Target, the lipoyl-binding domain-containing protein from Chloroflexota: MAKVPVYMPKFGMTMTAGLIAEWLFAEGERVERGKPIALVETEKVQTELEAPATGVLTDIRFQDGAEAPVGEIIAHVITED

Starting design, a 78-residue minibinder: SRRAQFALLVAALRNLPDRDALAEAALNGDEERFFEIVSKYPVEPEQAELLRTPEDRKRVFEKFKKRVEGVKRFRAKQ

In silico complex, binder last:
């Protein structure tokens, strides 16, 4: 098993933080690499954050409506090696 | 999942031509006006299902309102 971090990505050149508008999955639910798992708002656009790995979404550190700095770990995905 | 479907519907409503009027209705608590505006637009069957009951419409309305409020605060900081 591996614990893969989910980072707040830099969606735009000037972006320093993103608003987590809503998670599309709850902790304990299975996600697929490359599929959307959260809706993110930036200062200019609304966009989708994709799962970095296939596995179980866990350890959500920033809930719906919270702001996370770019590069911050916002959750994890537990995978099978 | 239904949770994801509601979230994506709200995201779509935020992109409608009347999005500013929808935001105003939501911030004023005017659910009736909000859905009057939404009804002007065609929806896919999956979306229509999320708007069928008063409980689902209220869920959409409250999610939209919460989203607008949060985005407003966030962008004011930028």
């Amino acid at each position: 098993m591996a614990k893969v971090p989910v980072y707040m990505p830099k969606f735009g050149m000037t972006m320093t933080a993103g608003l987590i508008a809503e998670w599309l999955f709850a902790e304990g639910e299975r996600v697929e690499r490359g599929k959307p798992i959260a809706l993110v708002e930036t200062e200019k656009v609304q966009t989708e954050l994709e799962a970095p790995a296939t596995g179980v979404l866990t350890d959500i550190r920033f809930q719906d409506g919270a702001e996370a700095p770019v590069g911050e770990i916002i959750a994890h995905v537990i995978t099978e090696d | 999942s239904r949770r994801a479907q509601f979230a994506l519907l709200v995201a779509a409503l935020r992109n409608l031509p009347d999005r500013d009027a929808l935001a105003e209705a939501a911030l004023n608590g005017d659910e009736e006006r909000f859905f009057e505006i939404v009804s002007k637009y065609p929806v896919e069957p999956e979306q229509a299902e999320l708007l069928r009951t008063p409980e689902d419409r209220k869920r959409v309305f409250e999610k939209f309102k919460k989203r607008v409020e949060g985005v407003k605060r966030f962008r004011a900081k930028q």

All structures and outcomes described here were predicted computationally, and none was verified by experiment.

## Step 1: G70M

The substitution G70M scored above the starting design, and this variant became the incumbent. In binder helix 5, G70 had only grazed target L19, whereas methionine lay against target L19, A21 and G65. The added contact may have contributed, but so may the removal of glycine itself, whose flexible backbone tends to destabilize a helix.

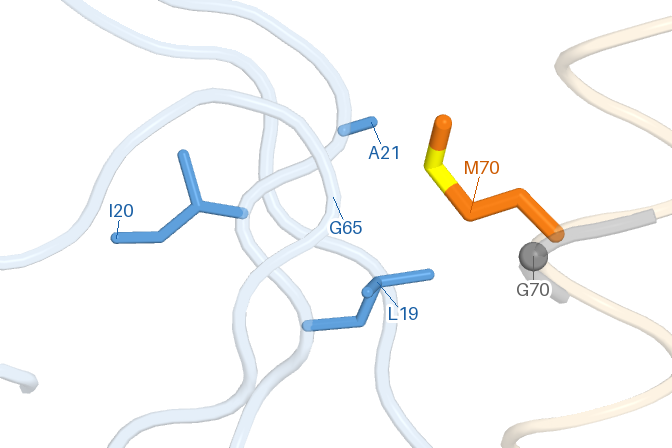
G70M beside target L19, I20, A21 and G65, with the old residue in gray, the new side chain in orange and target residues in blue. The close-ups each come from a single predicted structure, whose polar contacts are dashed; the text goes by what most predictions agree on, which may be fewer bonds.

## Step 2: R3K

R3K left predicted affinity about the same and was not kept. R3, in binder helix 1, had hydrogen-bonded to the backbone of target W23 and rested against target F25. Lysine preserved the hydrogen bond and exchanged the F25 contact for salt bridges to target E22 and D64. The new charge pairing brought no net benefit.

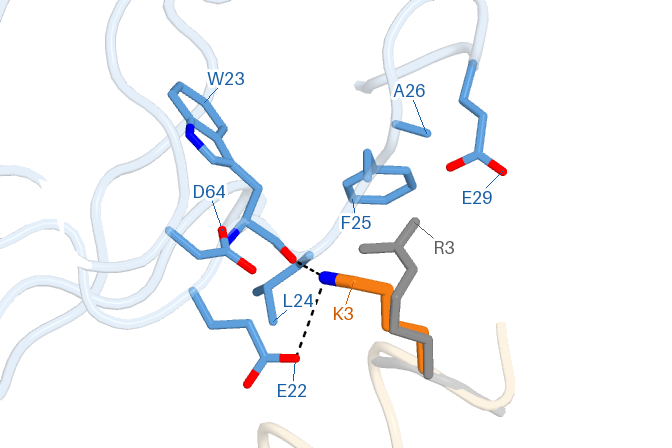
R3K with target E22, W23, F25 and D64.

## Step 3: M70I

M70I was predicted to be harmless but no improvement, so methionine stayed. The shorter, branched isoleucine still met target L19 and G65 but no longer reached target A21. Binder R75 also lost a hydrogen bond to the backbone of target E43. The result suggested that the A21 contact was not essential to the gain in step 1.

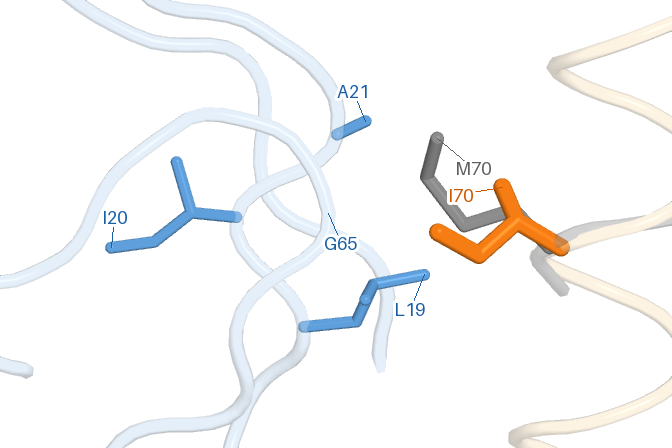
M70I near target L19, A21 and G65.

## Step 4: K77R

With K77R, the design scored level with the incumbent, which was retained. At this position near the end of binder helix 5, lysine and arginine each formed a salt bridge with target E67, as expected when a positive charge is conserved. Elsewhere, binder R3 gained a salt bridge to target E22 and binder N15 came against target Q46, without evident benefit.

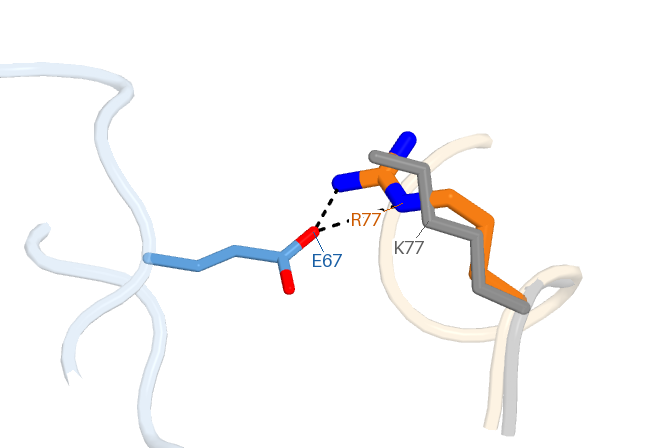
K77R opposite target E67.

## Step 5: R3H

R3H was neither superior nor inferior by the score and was set aside. Histidine, like arginine, hydrogen-bonded to the backbone of target W23. It gave up the contact with target F25 and instead leaned on target E22 and hydrogen-bonded to it. Arginine, lysine and histidine had thus performed alike despite different partners, implying that these peripheral contacts mattered little.

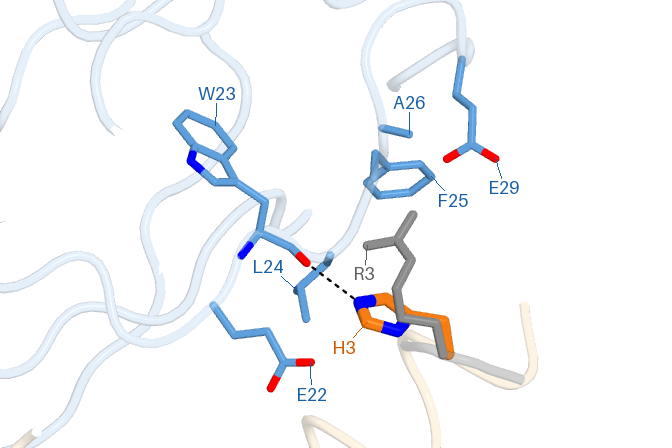
R3H alongside target E22, W23 and F25.

## Step 6: V71W

Predicted affinity decreased sharply with V71W, and the substitution was rejected. V71, in binder helix 5, had sat against target E41, while the much larger tryptophan spread across target E41, T42 and E43. Binder F74 lost its contact with target T42.

The effects extended to binder helix 1, where A11 and R14 lost their hydrogen bonds to target Q46, although R14 gained a packing contact with that residue and N15 bonded to its backbone. The indole ring was probably too bulky for the site and altered how both helices were seated.

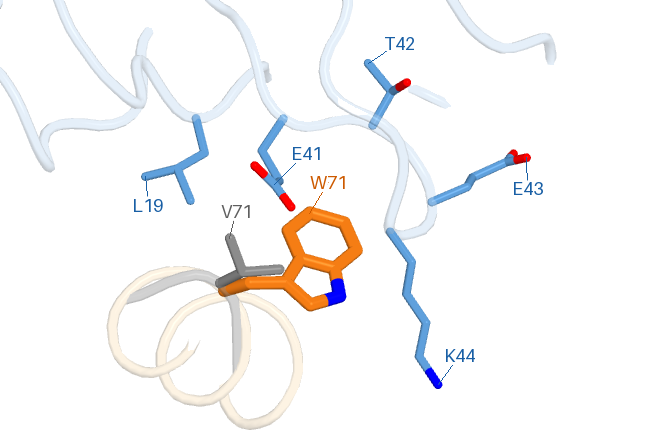
V71W with target E41, T42 and E43.

## Step 7: R67I

The R67I variant was expected to be a weaker binder than the incumbent and was dropped. From binder helix 5, R67 had lain along target A21 and formed a salt bridge with target E22. Isoleucine made only marginal contact with E22. It has neither the length nor the positive charge of arginine, and the loss of either or both could account for the decline.

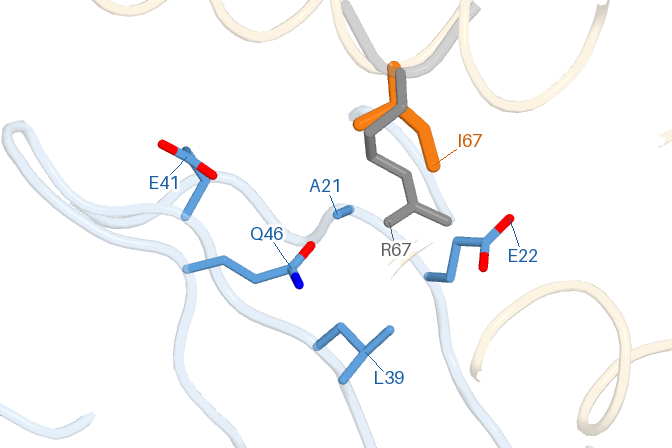
R67I near target A21 and E22.

## Step 8: M70D

M70D made no appreciable difference to predicted affinity, and the incumbent kept methionine. Aspartate merely brushed target L19 and G65, giving up the close fit of methionine against those residues and target A21. Meanwhile, binder R3 gained contact with target A26, and binder F74 with target A17.

That a short, charged residue did as well argued against a need for hydrophobic packing here. The gain in step 1 may have come mainly from replacing glycine, although the contacts did not settle the question.

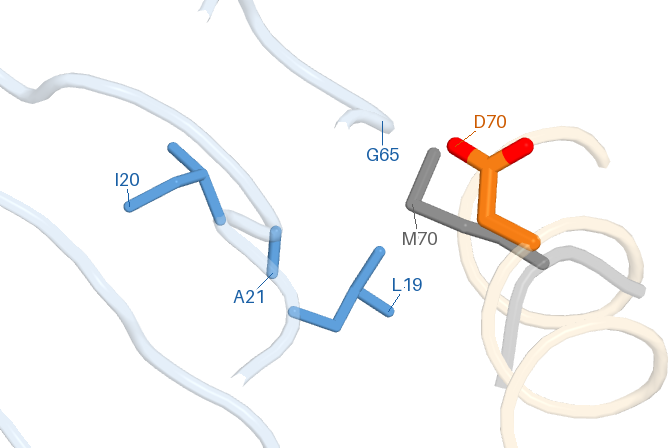
M70D beside target L19, A21 and G65.

## Step 9: V71K

V71K scored far below the incumbent and was discarded. Valine had fitted against target E41, but the lysine variant could not be placed reliably on the target, so its contacts could not be interpreted. Although lysine might seem a natural partner for glutamate, this result and that of V71W suggested that a compact side chain mattered more here than complementary charge.

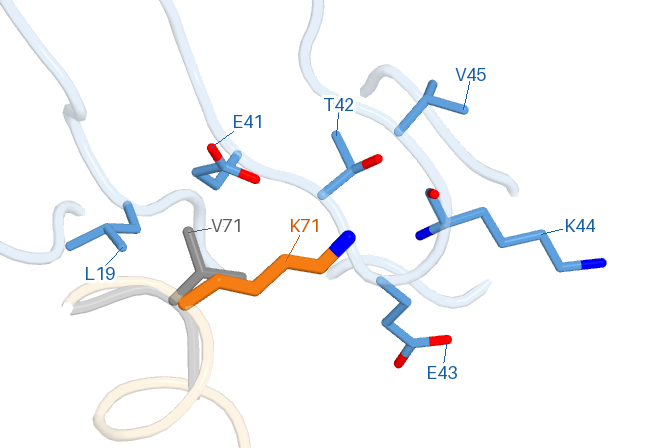
V71K with target L19, E41, T42 and E43.

## Step 10: A11F

A11F was predicted to be helpful and joined G70M in the incumbent. A11, in binder helix 1, had engaged target Q46 through a backbone hydrogen bond. Phenylalanine kept that bond and laid its ring across target L39, Q46, T47 and E48. In addition, binder R14 gained a packing contact with target Q46, and binder N15 a hydrogen bond to it.

The ring probably helped by covering strand surface that alanine could not reach. Even a largely polar patch can suit an aromatic ring, which can rest on a leucine and on the nonpolar parts of neighbouring side chains.

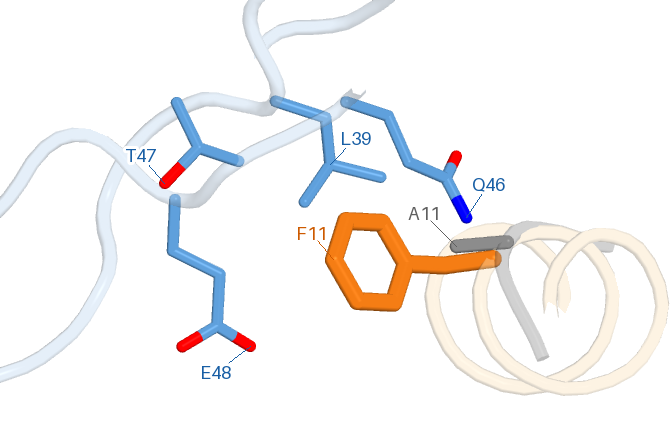
A11F with target L39, Q46, T47 and E48.

## Step 11: N15E

Predicted affinity increased with N15E, which was carried forward with A11F and G70M. N15, a helical turn beyond binder F11, had hydrogen-bonded to target Q46. Glutamate also hydrogen-bonded to Q46 and, being longer, settled against it. This closer fit was a plausible source of the gain, since the new negative charge formed no salt bridge with the target.

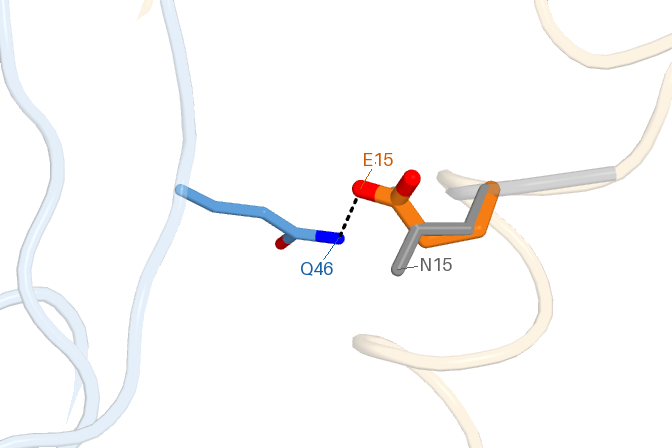
N15E next to target Q46.

## Step 12: M70L

M70L scored on a par with the incumbent and was not adopted. In the incumbent, binder M70 touched target L19 and G65, and the similarly hydrophobic leucine reproduced those contacts. Together with the isoleucine and aspartate variants, this indicated that binder position 70 accepted quite varied side chains once glycine had been replaced.

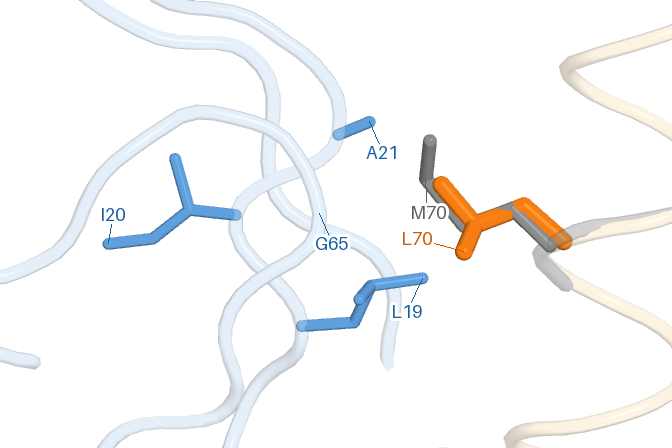
M70L beside target L19 and G65.

## Step 13: F74R

F74R was predicted to be very harmful, and phenylalanine was retained. The ring of F74, in binder helix 5, had covered target G18, L19, T42 and E67. Arginine still touched L19 and E67, and it added a salt bridge to E67 and hydrogen bonds to the backbone of target A17 and T42.

Elsewhere, however, binder R75 lost its salt bridge to target E41, and binder A7 and E15 lost their packing against target E22 and Q46, respectively. The new polar bonds apparently could not make up for the flat, nonpolar ring and the disturbance across the interface.

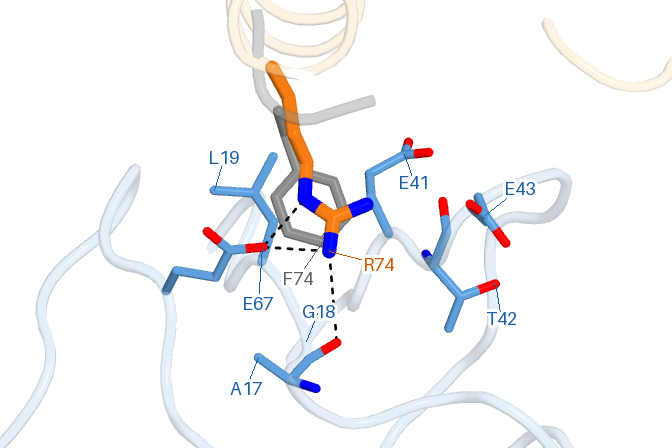
F74R among target A17, G18, L19, T42 and E67.

## Step 14: R14V

The R14V variant was far inferior by the score and went no further. R14, in binder helix 1, had formed a salt bridge with target E41 while lying against target Q46 and hydrogen-bonding to it. Valine scarcely reached Q46 and offered no charge to E41. The size of the loss suggested that the long, positive side chain spanning these target residues was a major anchor.

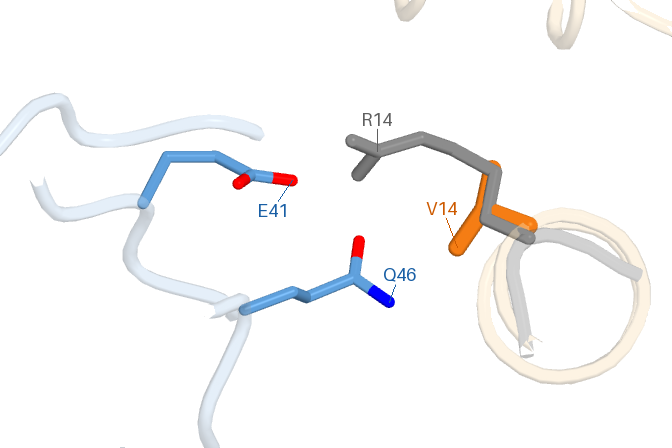
R14V with target E41 and Q46.

## Step 15: R3D

The charge reversal R3D was predicted to be harmless, though it did not displace the incumbent. Aspartate lost the hydrogen bond that arginine had made to the backbone of target W23 and placed a negative charge close to target E22. The contacts did not explain the lack of a penalty, but a residue so near the binder's N terminus may be mobile and well screened by water.

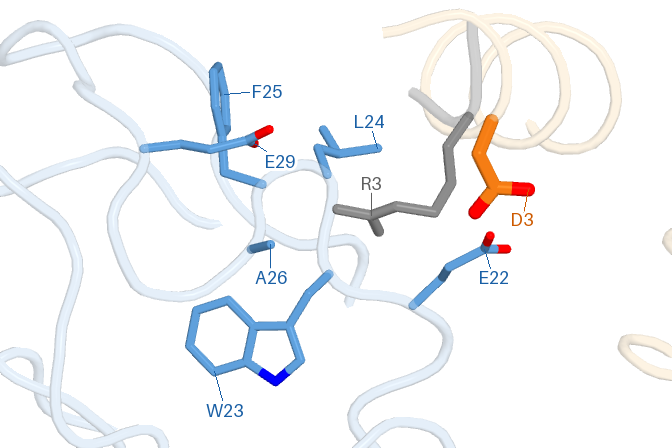
R3D near target E22 and W23.

## Step 16: R75Q

R75Q scored below the incumbent, so arginine stayed. From binder helix 5, R75 had formed a salt bridge with target E41, hydrogen-bonded to the backbone of target T42 and V45, and stretched along target E43 and K44. Glutamine replaced this network with a hydrogen bond to the E43 backbone. Its shorter, neutral side chain seemed unable to engage both the acidic E41 and the adjoining loop as arginine had.

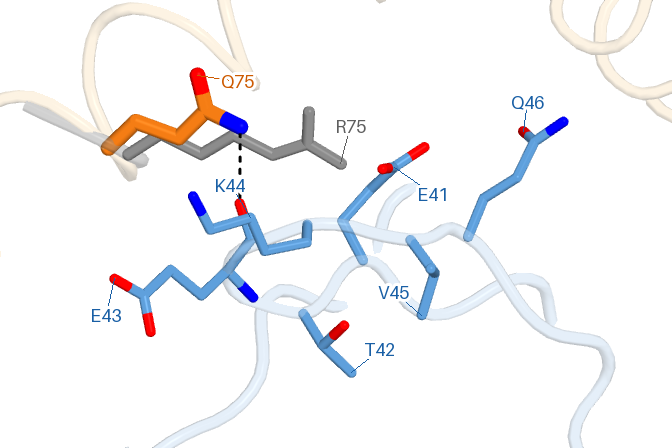
R75Q beside target E41, T42, E43, K44 and V45.

## Step 17: V71N

V71N was expected to give a much weaker binder and was rejected. Asparagine stayed against target E41, as valine had, and added a hydrogen bond to it. However, binder R75 lost both its salt bridge to target E41 and its hydrogen bond to the backbone of target T42.

Because asparagine is close to valine in size, bulk alone could not explain the losses at binder position 71. A side chain that is both small and nonpolar probably fitted here without disturbing the surrounding polar bonds.

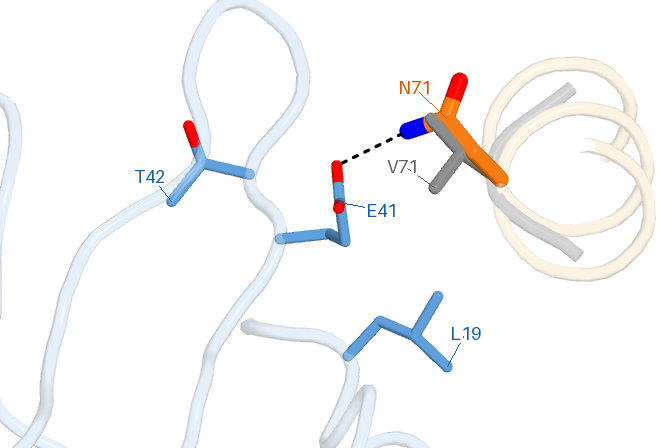
V71N with target L19, E41 and T42.

## Step 18: R75N

Predicted affinity decreased with R75N, leaving the incumbent unchanged. Asparagine touched target E43 and hydrogen-bonded to its backbone, but lacked the links that arginine had made to target E41, T42, K44 and V45. Binder Q78 also lost contact with target E43. As with glutamine, a neutral amide appeared to be a poor replacement for the reach and charge of arginine.

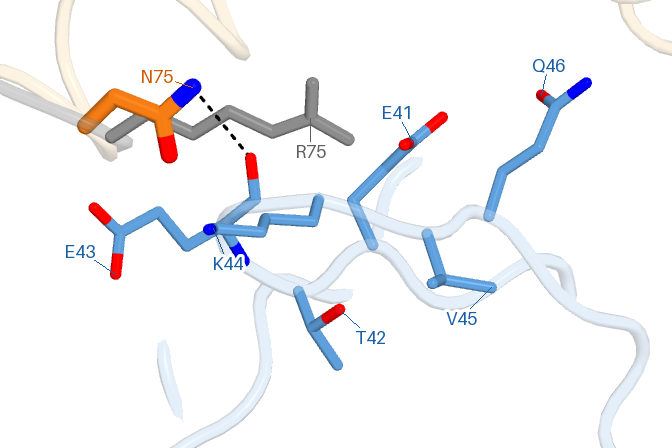
R75N alongside target E41, T42, E43, K44 and V45.

## Step 19: F11T

F11T scored far below the incumbent and was not kept. Threonine contacted target Q46 and hydrogen-bonded to it, but no longer covered target L39, T47 and E48. Along binder helix 1, L8 lost contact with target L24, and R14 and E15 lost their packing against target Q46, while R3 gained contact with target L24. In agreement with step 10, the ring appeared both to cover the strand surface and to help seat the rest of the helix.

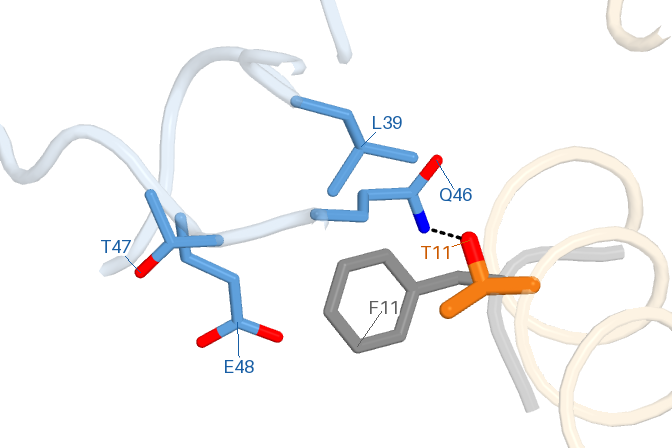
F11T with target L39, Q46, T47 and E48.

## Final design

The best design was A11F+N15E+G70M. It scored far above the starting design, and its interface was predicted with confidence.

Final sequence: SRRAQFALLVFALRELPDRDALAEAALNGDEERFFEIVSKYPVEPEQAELLRTPEDRKRVFEKFKKRVEMVKRFRAKQ

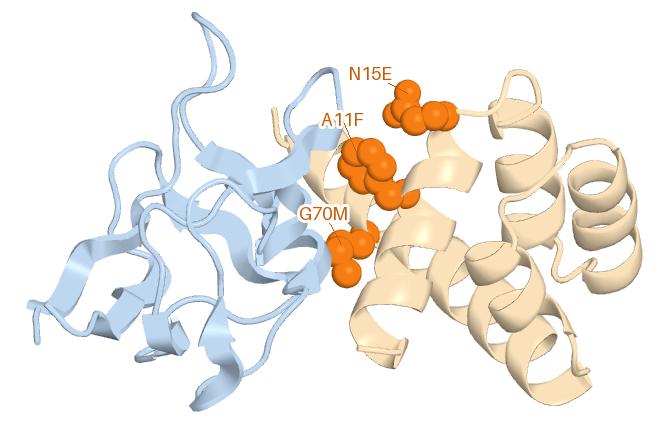
The whole final complex, with the target in pale blue, the binder in pale orange and the side chains of A11F+N15E+G70M as orange spheres.

## What the predictions favored

The predictions favored a binder whose helices 1 and 5 converged on the target segment from E41 to Q46, with aromatic rings on the nearby strands. Phenylalanine suited binder position 11, over target L39 and Q46 to E48, and binder position 74, over target G18, L19, T42 and E67. Arginine was preferred at binder positions 14 and 75, where it paired with target E41, and at 67, where it paired with target E22. Binder position 71 called for the small, nonpolar valine, and glutamate at binder position 15 did better than asparagine against target Q46.

Other binder positions were more permissive. Methionine improved on glycine at 70, and isoleucine, leucine and aspartate did about as well as methionine. Position 3 tolerated either charge, and position 77 accepted lysine or arginine.

The binder changes to avoid were bulky or polar residues at 71, shorter uncharged residues at 14, 67 or 75, and polar replacements for the rings at 11 and 74. New hydrogen bonds or salt bridges did not rescue predicted affinity when they came at the cost of those rings or of the arginine network around target E41.